The target is a bacterial DUF302 domain-containing protein.

Target sequence: MRLYLLEDFTSDQITAITSRLNEMELAGAMEGIYWLPCPQELLSDVQKDHTEECGPHCMAVEINGTELRMELLVRARNKLRCECVSYASPELRAHMIKYIDDMLTELDIYV

Starting binder, a nanobody (both chains are numbered sequentially): EVQLVESGGGLVQAGGSLRLSCVASGITISYRIMAWYRQPPGNERDWVATIWFKSTDDADSVKGRFTVSRDNAKNTLYLQMNSLEPEDTATYYCWDEWKQIWGQGTLVTVSS

Here is the predicted structure of the unmutated complex.
Amino acid sequence: MRLYLLEDFTSDQITAITSRLNEMELAGAMEGIYWLPCPQELLSDVQKDHTEECGPHCMAVEINGTELRMELLVRARNKLRCECVSYASPELRAHMIKYIDDMLTELDIYV
Amino acid sequence: EVQLVESGGGLVQAGGSLRLSCVASGITISYRIMAWYRQPPGNERDWVATIWFKSTDDADSVKGRFTVSRDNAKNTLYLQMNSLEPEDTATYYCWDEWKQIWGQGTLVTVSS
């Protein structure tokens, strides 16, 4: 498993992060799970070809206690199992990590 | 109902500037991943620039010339295009990553 893990948030920080993710309408069906969309231009060719049927493509973000965890696996929102589900390229994972870091900076949270 | 409406296209001389607007309704564009794409005549739709929070990324072909921004109070996404070249001639589209919604497009023609 490859993931981006941030720990030791305060309760107020977790509340701010969760509120922002809810404002972005990213909440999944399970409590504490959010779907962060992957930019179309950084997807693999297979993922791009599958966007209409399987997409949008996203990464799962879990808020659990005082932790934020983002699995670097690109998932398809409309298909659980497919060849388009694969770990992100170096460029895509760097972008998604920066997306999380930029969200935290907007909230004045420095880790 | 989510809608994205582009405007501001037109005919401009090479070396000129133009600012495109994309007004959103049915969604609040704050914090969302939004993008501009363009489709040159007879070609496929190409990525131009993306914005999220205060961060942006843009295609190499427009780097340093185009700037994406947004005005949250007006719920509007912008594309400032400077130093326009005839190769920038295209229909420009606004895009929301999560809803996967396109606008209708606005035509930009750059004459030499």

All structures and binding effects described here come from computation, and none has been tested by experiment.

## Mutant 1: S55K

S55K is strongly disfavored by the calculation. In the starting binder, S55 of CDR2 hydrogen bonds to D102 on a target helix. Lysine might seem a natural partner for aspartate, but it is much longer than serine, and the target's positive K98 is nearby. The mutant cannot be placed reliably on the target, so these remain only possible reasons. The starting binder stays the parent.

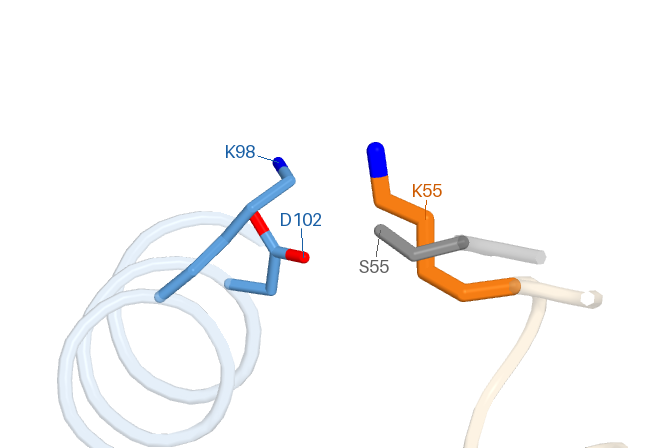
S55K near target K98 and D102, with the old side chain in gray, the new one in orange and target residues in blue. Each close-up shows one of several predicted models, with close polar atoms joined by dashes; a bond that most other predictions lack is treated as absent in the text.

## Mutant 2: E97Q

With E97Q, predicted binding is stronger. The CDR3 glutamate lies against target P39 and hydrogen bonds to the backbone of Q40, but it also brings a negative charge close to the target's E41. Glutamine has nearly the same shape without the charge. It rests against target P37 and P39 and bonds to the backbone of C38, while binder W95 gains contact with target Q40. Relief of repulsion probably explains the gain, and this mutant becomes the parent.

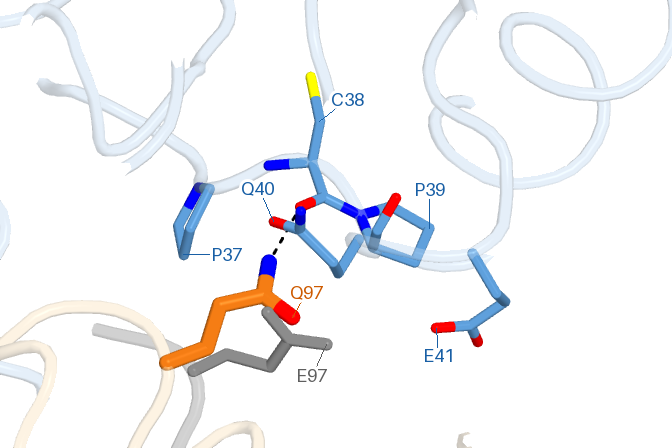
E97Q beside target P37, C38, P39, Q40 and E41.

## Mutant 3: T28K

T28K leaves computed binding essentially unchanged. Neither threonine nor lysine at this CDR1 position keeps up a contact with the target. An added charge seems to do little when it has no steady partner, and the parent keeps T28.

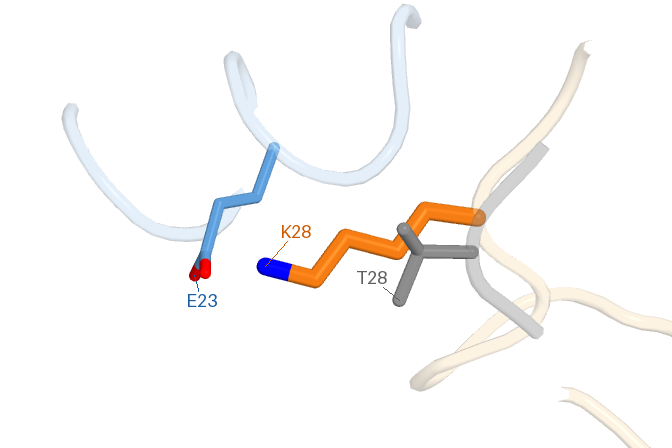
T28K shown with target E23.

## Mutant 4: W52L

The W52L mutant ranks lower. In CDR2, W52 spreads across H95, K98 and Y99 of the target helix and hydrogen bonds to D102. Leucine reaches only Y99. It is still hydrophobic, but lacks both the broad ring and the NH donor of tryptophan, and either loss could matter. W52 stays.

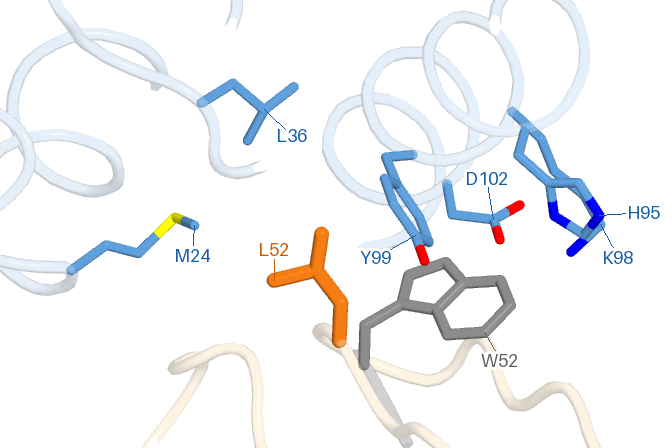
W52L among target M24, L36, H95, K98, Y99 and D102.

## Mutant 5: Q97W

Predicted binding is far weaker with Q97W. The parent's glutamine fits against target P37 and P39 while bonding to the backbone of C38. Aromatic rings often pair well with proline, yet this mutant yields no trustworthy model of the complex. The site may be too tight for tryptophan or may need the amide, so Q97 is retained.

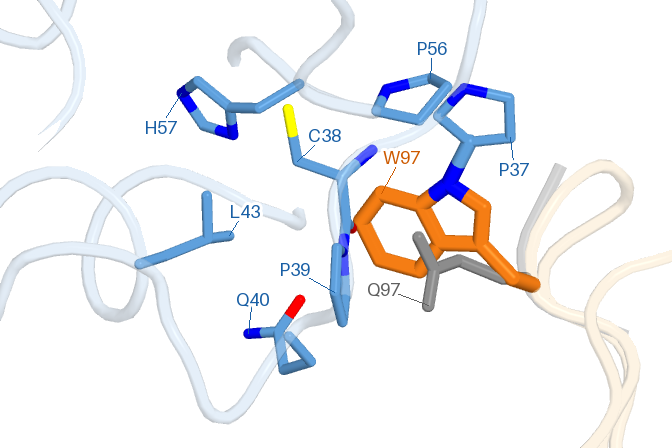
Q97W with target P37, C38, P39, Q40, L43, P56 and H57.

## Mutant 6: K54Q

K54Q makes no appreciable difference to the ranking. In this parent, K54 of CDR2 has no lasting contact with the target, and glutamine only grazes target E106. Little is lost or gained at the interface, and the change is not carried forward.

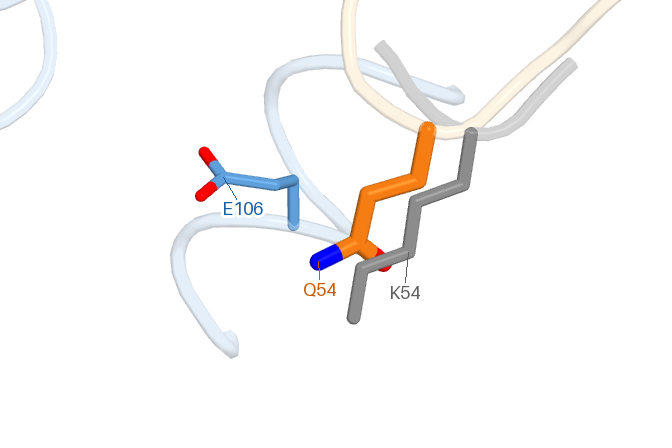
K54Q near target E106.

## Mutant 7: I33V

The calculation is indifferent to I33V. In CDR1, I33 touches target P37 and Y99. Valine, shorter by a methyl group, keeps Y99 and gives up P37, which suggests that this particular proline contact contributes little. The parent keeps its isoleucine.

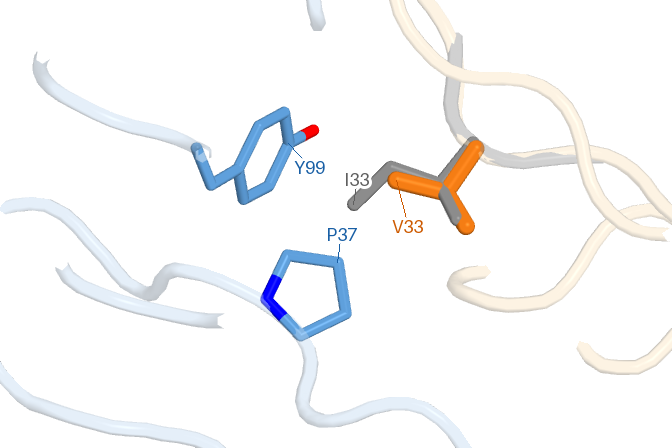
I33V with target P37 and Y99.

## Mutant 8: S55K

Made on the parent carrying E97Q, S55K lowers computed binding. This time the model shows where the lysine goes. It gives up the serine's hydrogen bond to target D102, forms no salt bridge in its place, and only brushes target H95 and K98. Binder W52 also loses its bond to D102. An opposite charge nearby is apparently not enough when the side chain does not reach it properly, and S55 stays.

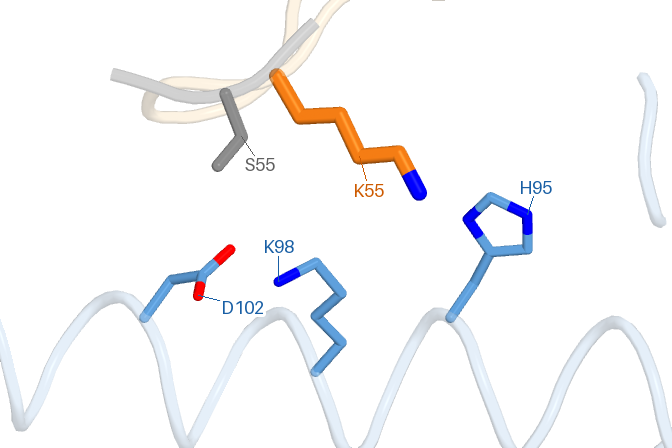
S55K beside target H95, K98 and D102.

## Mutant 9: R32D

R32D ranks about level with the parent. The CDR1 arginine makes only glancing contact with target M24 and E25, and aspartate just skims M24. The salt bridge from binder K99 to target E25 disappears, while binder F53 shifts from target R20 toward Y99 and D102. Either this edge of the interface matters little or the effects cancel. R32 is kept.

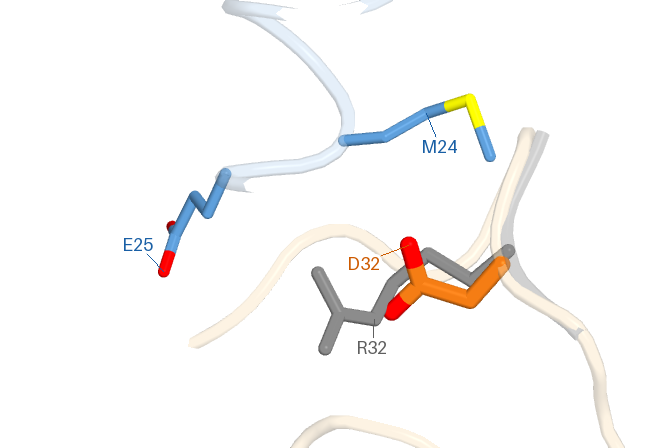
R32D near target M24 and E25.

## Mutant 10: F53V

F53V weakens predicted binding. The CDR2 phenylalanine spans two target helices, touching R20 and M24 on one and M103 and E106 on the other. Valine contacts Y99, D102 and M103, all on the second, and binder W52 loses its hydrogen bond to target D102. A small branched side chain probably cannot cover this surface as the ring does, so F53 remains.

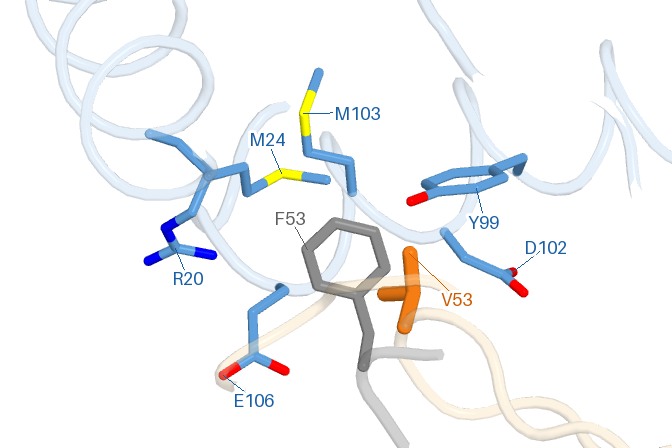
F53V among target R20, M24, Y99, D102, M103 and E106.

## Mutant 11: D57L

Computed binding goes up with D57L. Like the original E97, D57 of CDR2 holds a negative charge near target E41. Leucine removes that charge and adds a hydrophobic contact with target L42. Other contacts rearrange: binder Y31 gains hydrogen bonds to target R20 and Y99, while binder W52 loses its bond to target D102. Reduced repulsion and the new packing may both help, and this mutant cannot separate them. The parent now carries E97Q + D57L.

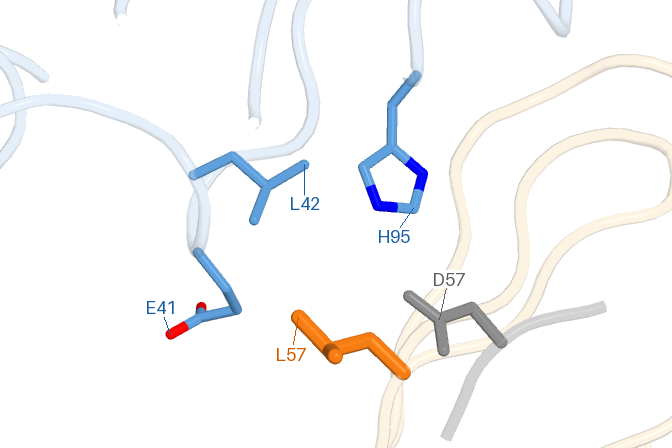
D57L with target E41, L42 and H95.

## Mutant 12: K54Q

On the new parent, K54Q is disfavored. Here the lysine lightly touches the acidic target residues D102 and E106, whereas glutamine makes no steady contact. A hydrogen bond from binder Y37 to target E41 is also lost. The positive charge may have become useful now that it lies nearer those acids, though the contacts are faint evidence. A change that was neutral on one parent can be costly on another, and K54 stays.

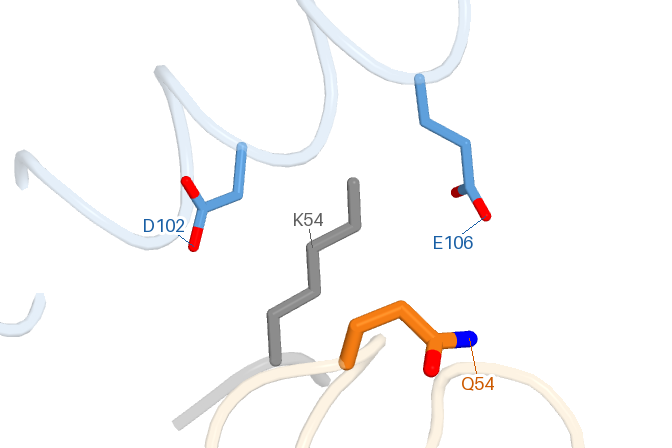
K54Q near target D102 and E106.

## Mutant 13: F53R

F53R ranks far below the parent. The phenylalanine now lies over target Y99, D102, M103 and E106. Arginine forms a salt bridge with E106 and a hydrogen bond to the backbone of D102, but loses M103, and the bond between binder Y37 and target E41 goes too. The contacts do not readily explain so large a drop. Perhaps the new polar bonds cannot repay the cost of taking a charged group out of water and giving up the ring. F53 is retained.

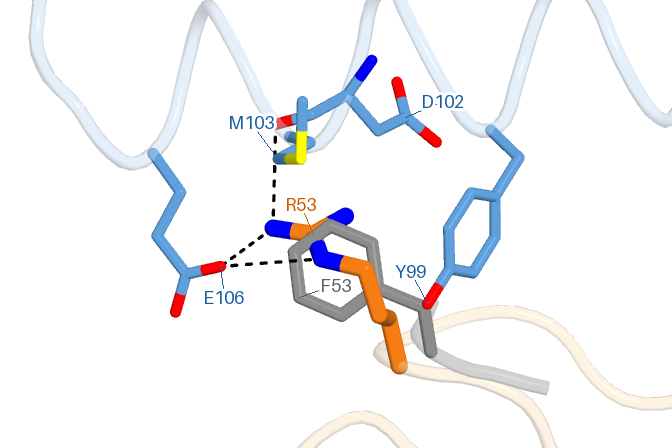
F53R against target Y99, D102, M103 and E106.

## Mutant 14: F53L

With F53L, predicted binding is weaker. Leucine keeps the phenylalanine's contacts with target Y99, D102 and M103 but falls short of E106, and binder Y31 loses its hydrogen bond to target R20. Taken with valine and arginine, this suggests that the site prefers a broad, uncharged ring, and that hydrophobicity alone is insufficient. The parent is unchanged.

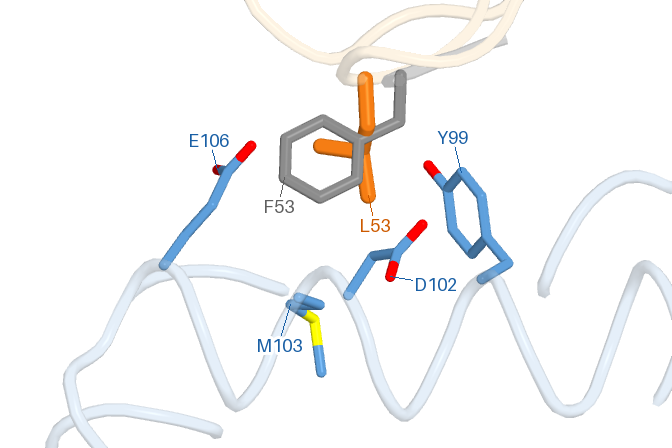
F53L against target Y99, D102, M103 and E106.

## Mutant 15: S55Y

S55Y is favored by the calculation. In this parent, S55 no longer bonds to target D102 and only just reaches K98. Tyrosine lays its ring against target H95 and Y99 and hydrogen bonds to D102, a combination that neither serine nor lysine offered. That likely outweighs the loss of binder Y31's hydrogen bonds to the target. Binder Q100 also gains a bond to the backbone of target T51. The parent becomes E97Q + D57L + S55Y.

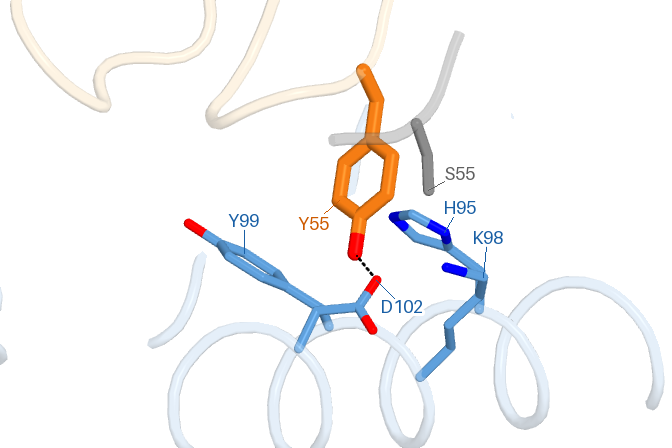
S55Y beside target H95, K98, Y99 and D102.

## Mutant 16: T50H

Computed binding falls sharply with T50H. In CDR2, T50 hydrogen bonds to target E41. Histidine also bonds to E41 and presses against it, but binder W47 loses its own bond to E41 and binder W52 loses one to target H95. The larger ring may disturb its neighbors, so that preserving the local bond does not preserve the arrangement around it. T50 stays.

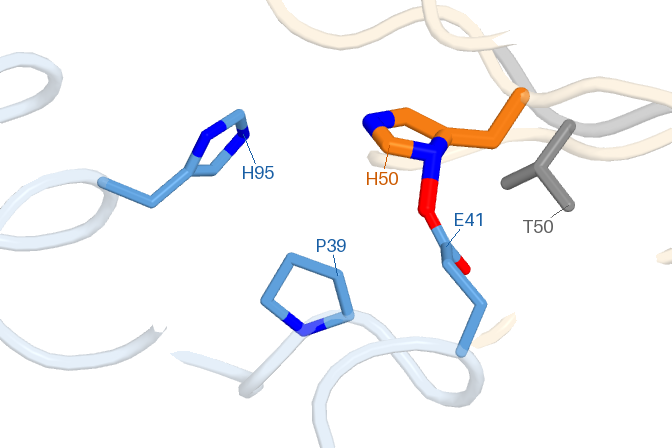
T50H with target P39, E41 and H95.

## Mutant 17: T50K

T50K also ranks much lower. Lysine could in principle replace the threonine's hydrogen bond to target E41 with a salt bridge, but the calculation finds no dependable binding arrangement. There are therefore no new contacts to interpret, although a lack of room would agree with the histidine result. The change is dropped.

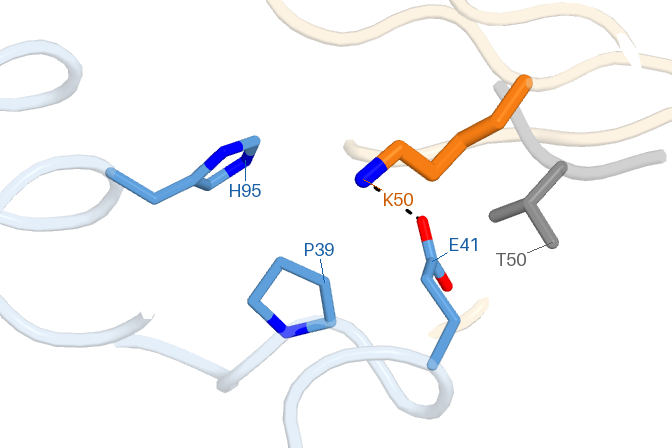
T50K with target P39, E41 and H95.

## Mutant 18: Y55F

Y55F brings computed binding down. Phenylalanine keeps the tyrosine's ring contacts with target H95 and Y99 and also touches K98 and D102, but it cannot hydrogen bond to D102. Because the two side chains differ only by a hydroxyl, the comparison points to that bond as part of tyrosine's advantage. Y55 is kept.

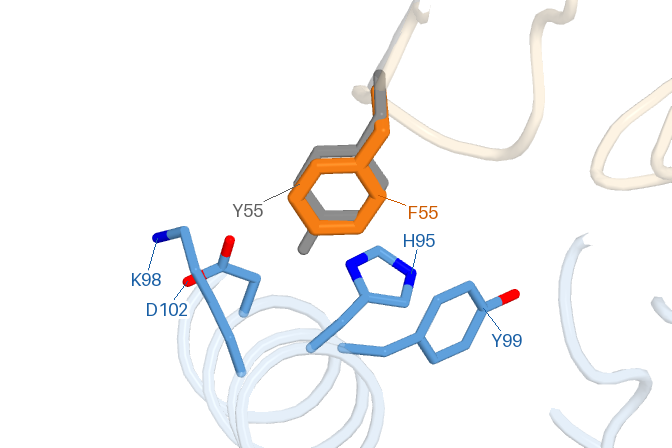
Y55F beside target H95, K98, Y99 and D102.

## Mutant 19: T50V

The calculation strongly disfavors T50V. Valine is almost the same size as threonine, with a methyl in place of the hydroxyl. It still touches target E41 but cannot hydrogen bond to it, and the bond from binder W47 to E41 is lost as well. Bulk is an unlikely cause here. Together, the three substitutions suggest that position 50 needs a side chain that is both small and able to hydrogen bond, and T50 remains.

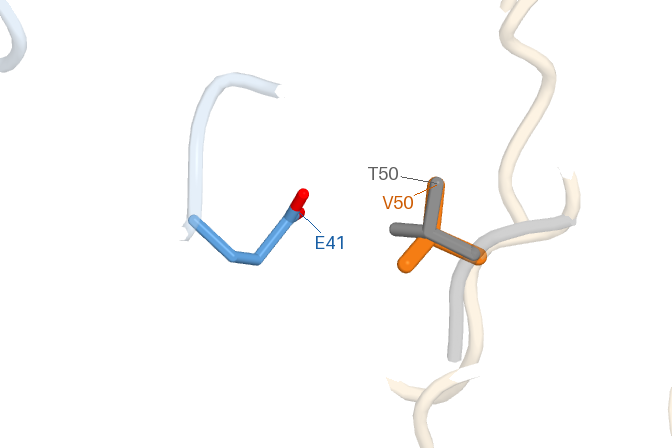
T50V next to target E41.

## The resulting design

The best design carries E97Q + D57L + S55Y. It ranks far above the starting binder, and its interface is modeled with confidence.

Final sequence: EVQLVESGGGLVQAGGSLRLSCVASGITISYRIMAWYRQPPGNERDWVATIWFKYTLDADSVKGRFTVSRDNAKNTLYLQMNSLEPEDTATYYCWDQWKQIWGQGTLVTVSS

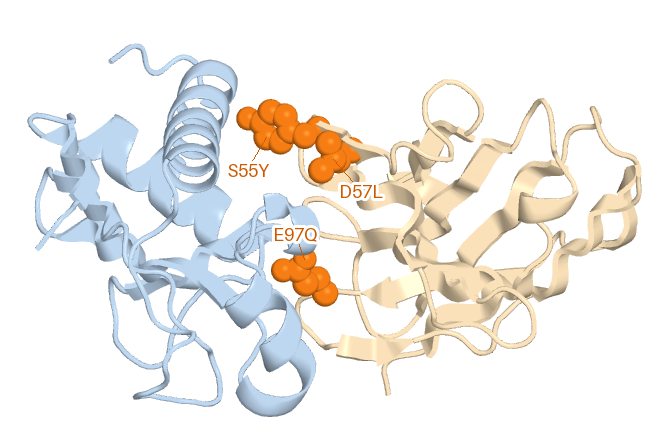
The final complex, with the target in pale blue, the binder in pale orange and the side chains that differ from the start as orange spheres.

## What this target wants

Around target E41, the predictions favor neutral side chains that fit closely. Keep binder T50, which hydrogen bonds to E41 alongside framework W47. Use glutamine at binder position 97 to bond to the target backbone at C38 and Q40, and leucine at 57, which ends up against E41. Avoid acids at 57 and 97, tryptophan at 97, and larger or nonpolar replacements for T50.

Along the target helix from H95 to E106, the predictions favor aromatic residues in CDR2: W52, F53 and Y55, the last with its hydroxyl bonded to target D102. Smaller aliphatic side chains at 52 or 53 rank lower. So do arginine at 53 and lysine at 55, despite the nearby acids, although the existing K54 is worth keeping.

Binder Y31 and W98 also sit in the interface, Y31 against target R20, E23 and M24, and W98 against target W35, P37, P56, C58 and R77. Neither was varied, so their importance is inferred from contacts alone. Binder positions 28, 32 and 33 each tolerated the one change tried, with no predicted gain.